Designing a minibinder for the VWFD domain of human Mucin-19

The target is a von Willebrand factor type D (VWFD) domain of human Mucin-19, a gel-forming mucin. Its binding site spans several strands, neighbouring loops and a short stretch of helix, mixing nonpolar side chains with polar and charged ones.

Target sequence: GRCKVEGSSLTTFDGVKYNFPGNCHFLAVHNEDWSISVELRPCPSGQTGTCLNSVTLLLNSSVPVDKYVFNSDGTVTNDKIRNQGYYYSDKIQIFNASSSYLQVETYFHVKLQIQIVPVMQLYVSMPPNQFTDTVGLCGSYNNKAEDDFMSSQNILEKTSQAFANSWEMMSCPKGNPSSCI

The binder has 68 residues and meets the site with two helices and the loop between them.

Starting binder sequence: GEKEKEAFYKRLMAKREESNFLAFKWLKGFMTAGFDDPDVQGLVAEYLRVLAQVHAMHQEIIDRFINN

The predicted pose of the binder on its target:
């Protein structure tokens, strides 16, 4: 299955598609010792809806947490990355698959494809297994479309808006509201 | 048997839900207060403890109901 964040159009791992004009940071997918979150901002053209501004990958299998921020300009923020373009370690490989795409491969077989040009889009791939029960905007990866709108309070929501809003990670920092918009 | 296996899977799913709830709390705290915040550190420790229980239950299912 493949989760897609294409502007304000989202597709869950199980293929459920919905529109979500959110603003600020949302949990896209979490499973066990890793997570992916997305930052949604108003689109630059002033159109309605939301555009993807950044993607955050957290590897938290041990302390300290290893945080990777993929920015819409194609740069990657991490304390171990000195040069843009590529990064290779025993846990993660980050490289430009083309002039338009950043590829991220992890030791736990989750892959991120991040389109940079013309506009940021995120594609998350992970292999199925019998104990994969993900949470977040990408829904539950359990081949059951009917439970993909499970909220952060473990409530099956009737609307995609209520479901998606429940996965808002803390709103913008109090002293910097422009970082959330 | 079948009843025992079903009951164990229900317990595992409940523990996974607990784990996911703690993870979301931890992640929200991390995004707003940072990793060094003592409350965030406490949530991380609690989360890792529960996650270890989930992993142990996964292994028990494999040992009792899949491989044995």
């Amino acid at each position: 299955g493949r989760c897609k964040v294409e502007g304000s159009s989202l597709t869950t791992f199980d293929g459920v598609k919905y529109n979500f004009p959110g603003n600020c940071h949302f949990l896209a997918v979490h499973n066990e010792d890793w997570s992916i979150s997305v930052e949604l901002r108003p689109c630059p053209s002033g159109q309605t809806g939301t555009c993807l501004n950044s993607v955050t990958l957290l590897l938290n299998s041990s302390v300290p947490v290893d945080k990777y921020v993929f920015n819409s300009d194609g740069t990657v923020t991490n304390d171990k990355i000195r040069n843009q373009g590529y990064y290779y370690s025993d846990k993660i490989q980050i490289f430009n698959a083309s002039s338009s795409y950043l590829q991220v491969e992890t030791y736990f077989h989750v892959k991120l494809q991040i389109q940079i040009v013309p506009v940021m889009q995120l594609y998350v791939s992970m292999p199925p297994n019998q104990f994969t029960d993900t949470v977040g905007l990408c829904g539950s990866y359990n081949n059951k479309a009917e439970d993909d709108f499970m909220s952060s309070q473990n409530i099956l929501e009737k609307t995609s808006q209520a479901f998606a809003n429940s996965w808002e990670m803390m709103s913008c920092p109090k002293g910097n509201p422009s970082s959330c918009i | 048997g079948e009843k025992e296996k079903e009951a164990f899977y229900k317990r595992l799913m409940a523990k996974r839900e607990e784990s996911n709830f703690l993870a979301f709390k931890w992640l929200k705290g991390f995004m707003t207060a940072g990793f060094d915040d003592p409350d965030v550190q406490g949530l991380v420790a609690e989360y890792l403890r529960v996650l270890a229980q989930v992993h142990a239950m996964h292994q028990e299912i494999i040992d009792r109901f899949i491989n044995n």

All structures and outcomes here are computed predictions, and none comes from an experiment. Each step edits the parent sequence, meaning the best design so far, and is compared with it. Edits always refer to the binder.

Step 1. Problem: What's the likely effect of L12E with F24L? Solution: Likely a large loss in binding. In the parent's first helix, L12 rests against target F131, and F24 against target L27, S152 and W167. The variant has no reliable modelled placement. Putting a charge beside a nonpolar ring could hurt, as could removing the binder's own ring, but the two effects cannot be separated. The parent sequence stays.

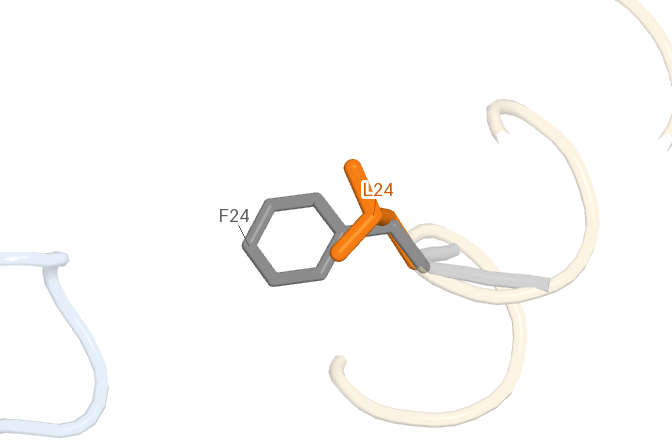
Close-up of F24L with the parent overlaid on the new pose; old side chains are gray, new ones orange, and target residues, where drawn, blue. Only one of the repeated predictions is pictured each time, with dashes for its possible hydrogen bonds; the description keeps to bonds found in a majority of the models.

Step 2. Problem: Does R16I with H58V strengthen, weaken or preserve binding? Solution: It weakens binding greatly, by this estimate. Binder R16, in the first helix, hydrogen-bonds to the backbone of target F131, while binder H58, in the second, leans on the same residue. Isoleucine cannot make that bond and valine has less reach, which may be why the variant's placement becomes uncertain. Neither edit is kept.

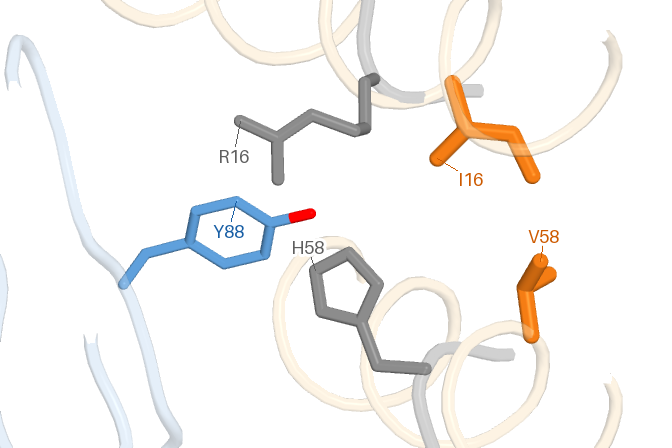
R16I and H58V, with the parent overlaid on the new pose and target Y88 drawn.

Step 3. Problem: What's the verdict on H58F alone? Solution: Unfavourable, with weaker predicted binding. Phenylalanine looks like a natural partner for target F131, which the histidine touches, yet the variant cannot be placed with confidence. No new contacts are available to explain the loss, and the edit is dropped.

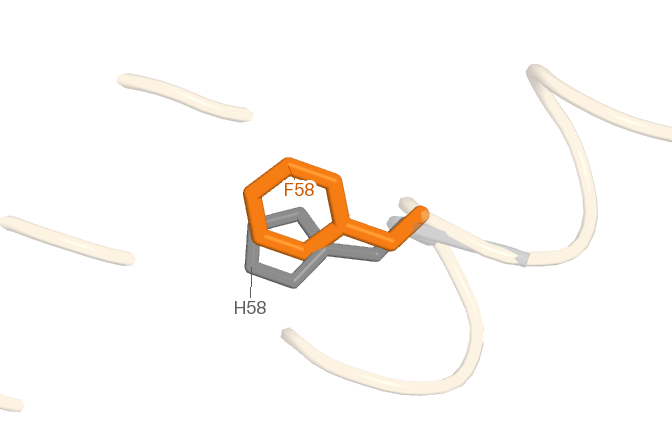
H58F, with the parent overlaid on the new pose.

Step 4. Problem: Does L27W make this binder stickier to the target? Solution: No, it is predicted to be far less sticky. Binder L27, in the first helix, fits against target S35 and M169, and with tryptophan there is no dependable bound arrangement. The double ring is probably too large for this space. Leucine stays.

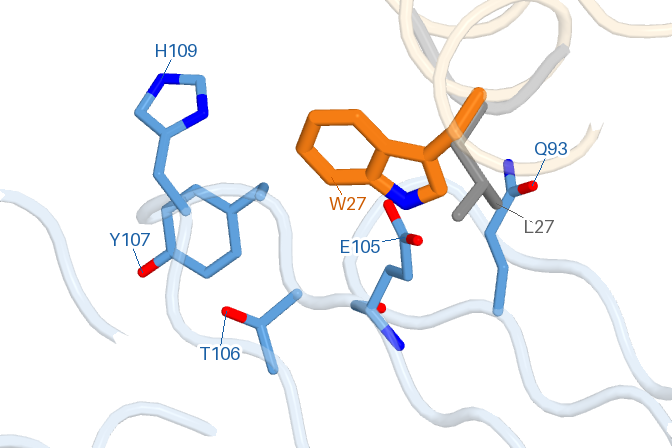
L27W, with the parent overlaid on the new pose and target Q93, E105, T106, Y107 and H109 drawn.

Step 5. Problem: Is binding enhanced by E17T with F24I? Solution: No, predicted binding is essentially unaltered. Binder T17 keeps the hydrogen bond to target N154 and adds one to the backbone of target Q153. Of the old ring's partners, binder I24 retains only target W167. The binder also shifts, its N20 moving from target V135 to S152. New polar contacts may offset the lost packing, and the parent sequence stays.

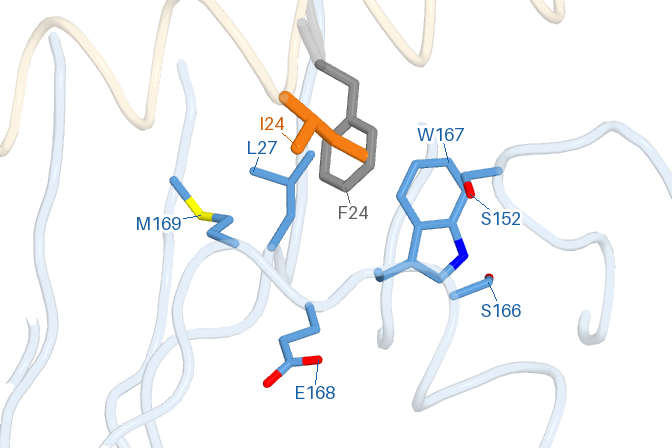
F24I with target L27, S152, W167 and M169.

Step 6. Problem: What is the predicted binding consequence of H55R with I61Y? Solution: Improvement. In the second helix, H55 only grazes target E32, whereas the longer, positively charged R55 forms salt bridges with target E32 and D33. Binder Y61 lies against target F131, as the isoleucine does. Charge pairing is a plausible cause, although neither edit is tested alone. Both enter the parent sequence.

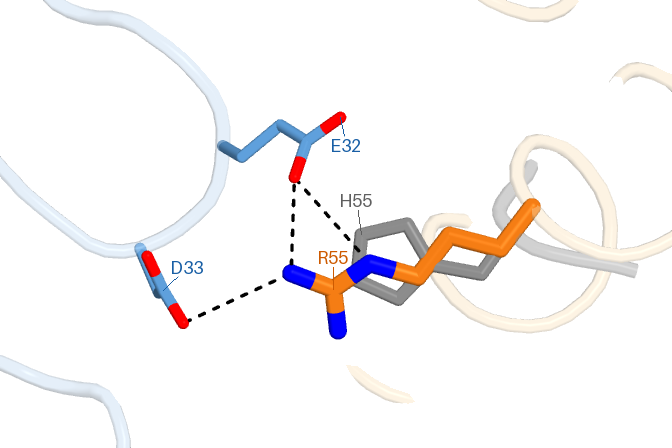
H55R with target E32 and D33.

Step 7. Problem: What's the likely effect of N20R with F24H? Solution: Likely a large loss in binding. Binder N20 sits against target V135, and binder F24 covers the patch around target W167. The variant's position is unresolved. Arginine may crowd the first spot, or histidine may be too polar for the second. Both edits are dropped.

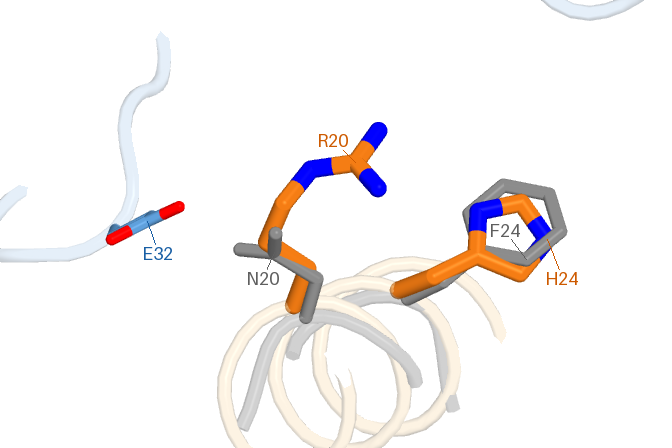
F24H and N20R, with the parent overlaid on the new pose and target E32 drawn.

Step 8. Problem: Do T32A, F35Q and H58R together strengthen, weaken or preserve binding? Solution: They strengthen it greatly, by this estimate. In the binder's loop, Q35 keeps phenylalanine's contact with target V65, hydrogen-bonds to that residue's backbone through its amide, and touches target P64. Binder R58 still meets target F131 and adds a salt bridge to target E32, while the small A32 gives up target M170. Elsewhere, binder R16 trades its bond to the target backbone for a salt bridge with target D133. The gain belongs to the set, and all three edits carry forward.

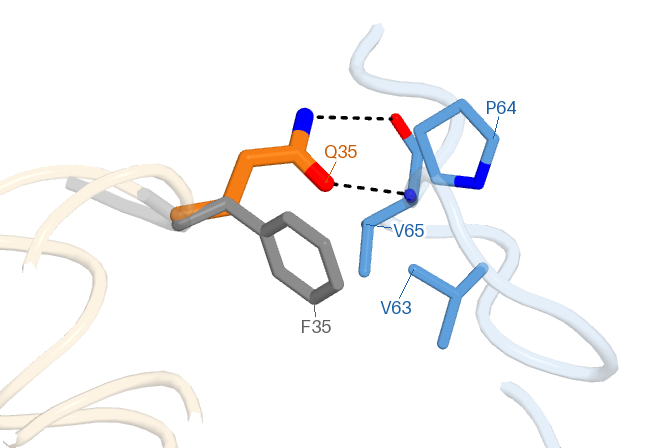
F35Q with target V63, P64 and V65.

Step 9. Problem: What's the verdict on V44F? Solution: Mildly favourable, as predicted binding improves slightly. Valine at this second-helix position makes no consistent contact, but phenylalanine reaches target N60 and V65. The larger side chain probably fills spare room beside that target loop. It joins the parent sequence.

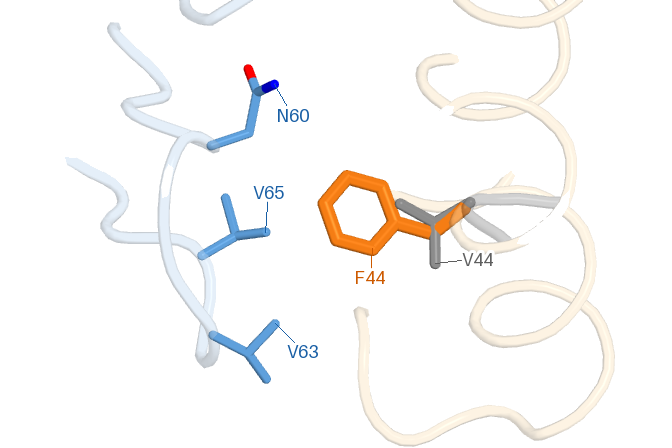
V44F with target N60, V63 and V65.

Step 10. Problem: Does R58L make the binder stickier? Solution: No, it is modelled as about equally sticky. Leucine keeps the contact with target F131 but loses the salt bridge to target E32. That bridge therefore seems dispensable here, perhaps because binder R55 already pairs with the same acid. The parent sequence keeps R58.

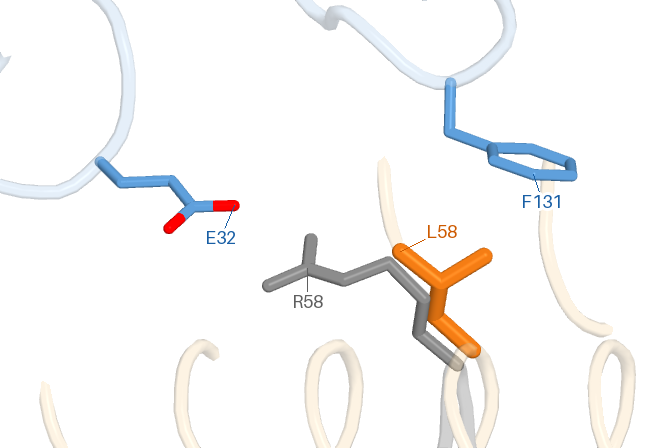
R58L with target E32 and F131.

Step 11. Problem: Is binding enhanced by E17I with S19A? Solution: No, it is expected to be essentially unaltered. Binder position 17 touches target N154 with either side chain, and neither serine nor alanine at 19 steadily engages the target. Small additions elsewhere, such as binder M31 meeting target T56, bring no clear benefit. These first-helix positions appear tolerant, and the parent sequence stays.

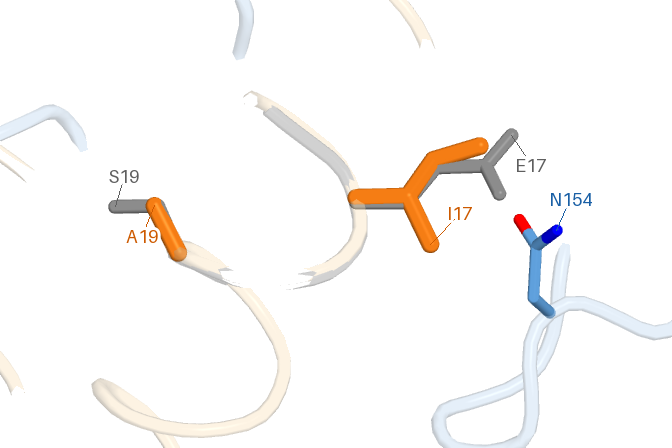
E17I and S19A with target N154.

Step 12. Problem: What is the predicted binding consequence of Q35R, F44M and R55H? Solution: Decline. Binder R35 keeps the backbone bond to target V65 but no longer packs against it, and binder M44 lacks the ring's contact with target N60. Binder H55 hydrogen-bonds to target E32 in place of the salt bridges, while binder Y47 loses its bond to that residue's backbone. Lost charge pairing and thinner packing may both contribute. None of the edits is kept.

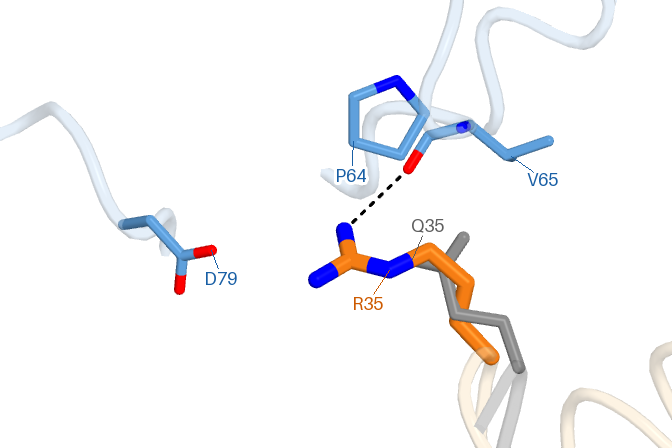
Q35R with target P64, V65 and D79.

Step 13. Problem: What's the likely effect of K28H? Solution: Likely no real change in binding. Late in the first helix, either side chain lies against target M169, and histidine adds a hydrogen bond to the backbone of target E168. Such a bond may do little more than replace one to water. K28 stays.

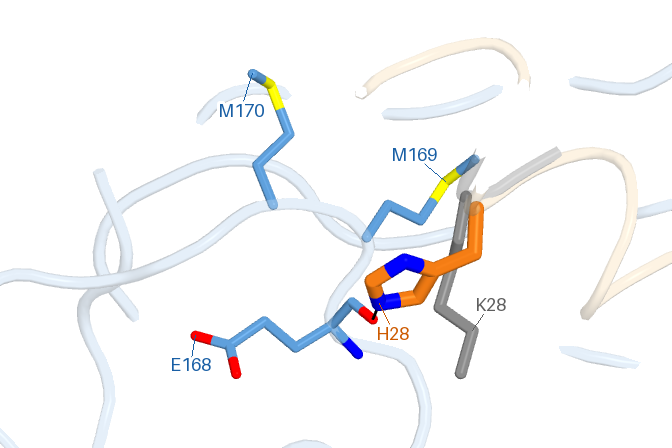
K28H with target E168, M169 and M170.

Step 14. Problem: Does R55N with R58Y strengthen, weaken or preserve binding? Solution: It weakens binding, by this estimate. The short, neutral N55 hardly reaches target E32, and binder Y58 retains only the contact with target F131. Neither position now forms a salt bridge. Read alongside step 10, this suggests that the target's acidic loop prefers at least one arginine here, although tyrosine may carry its own cost. Both arginines stay.

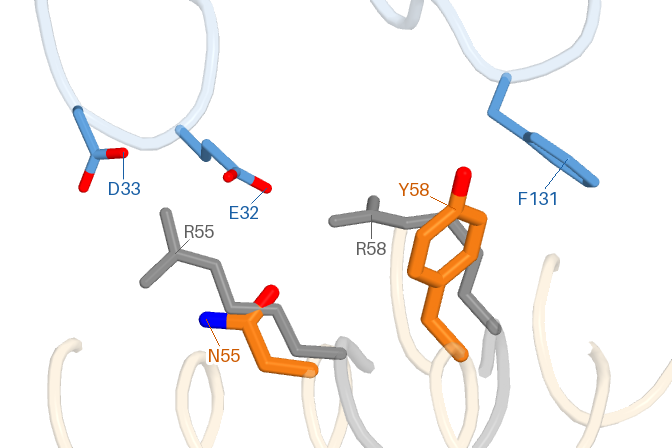
R58Y and R55N with target E32, D33 and F131.

Step 15. Problem: What's the verdict on A23Y with K28F? Solution: Unfavourable, with weaker predicted binding. In the first helix, A23 touches target H30, and tyrosine adds hydrogen bonds to target S35 and N60. Binder F28 meets target M169, as lysine does. However, binder R16 loses its salt bridge to target D133, and binder F24 and L27 each lose some packing. The added bulk may unsettle the helix, so the parent sequence stays.

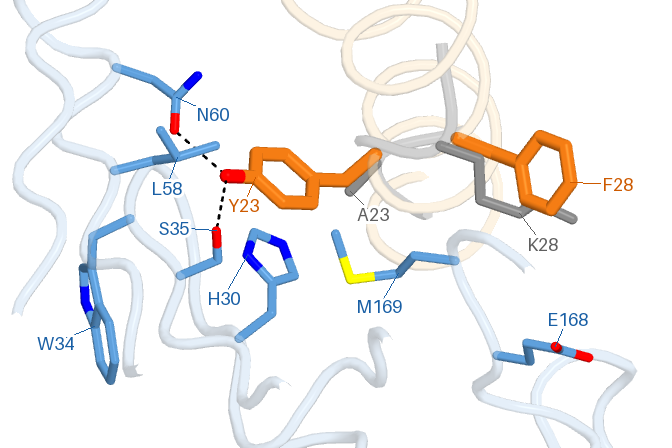
A23Y and K28F with target H30, S35, N60 and M169.

The best design overall is the one from step 9, carrying T32A, F35Q, V44F, H55R, H58R and I61Y. It is predicted to bind far better than the start, and its interface is modelled with confidence.

Final binder sequence: GEKEKEAFYKRLMAKREESNFLAFKWLKGFMAAGQDDPDVQGLFAEYLRVLAQVRAMRQEYIDRFINN

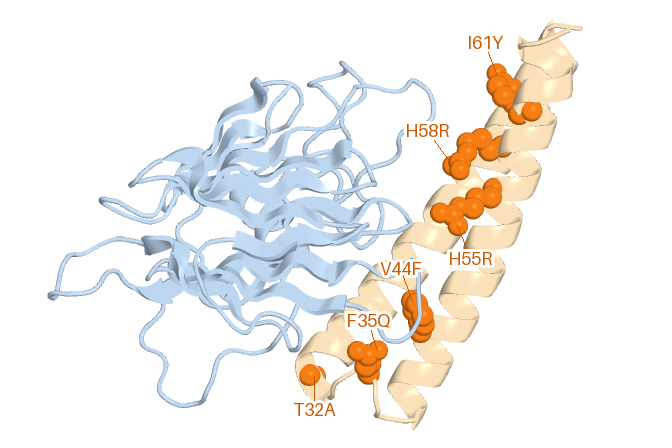
The final complex, with the target pale blue, the binder pale orange and side chains that differ from the start as orange spheres.

What does this target want from a binder? Along the second helix, the predictions favour positive charge facing target E32 and D33, with arginine at binder position 55 reaching both. Position 58 accepts arginine or leucine against target F131, which binder Y61, I62 and I66 also contact. Binder Y47 supplies hydrogen bonds to target H30 and the backbone of target E32. Near target V65, the favoured design has glutamine at 35 for a backbone hydrogen bond and, for a slight gain, phenylalanine at 44.

Along the first helix, the predictions favour keeping the binder's nonpolar face of A23, F24, W26, L27, F30 and M31, with R16 placed to pair with target D133. Binder positions 17 and 19 tolerate the edits tried, and 28 accepts histidine. The predictions argue directly against tryptophan at 27 and, in the starting design, phenylalanine at 58. Less directly, the combined edits caution against bulk at 20 or 23, a polar ring at 24, and giving up the salt bridges at 55.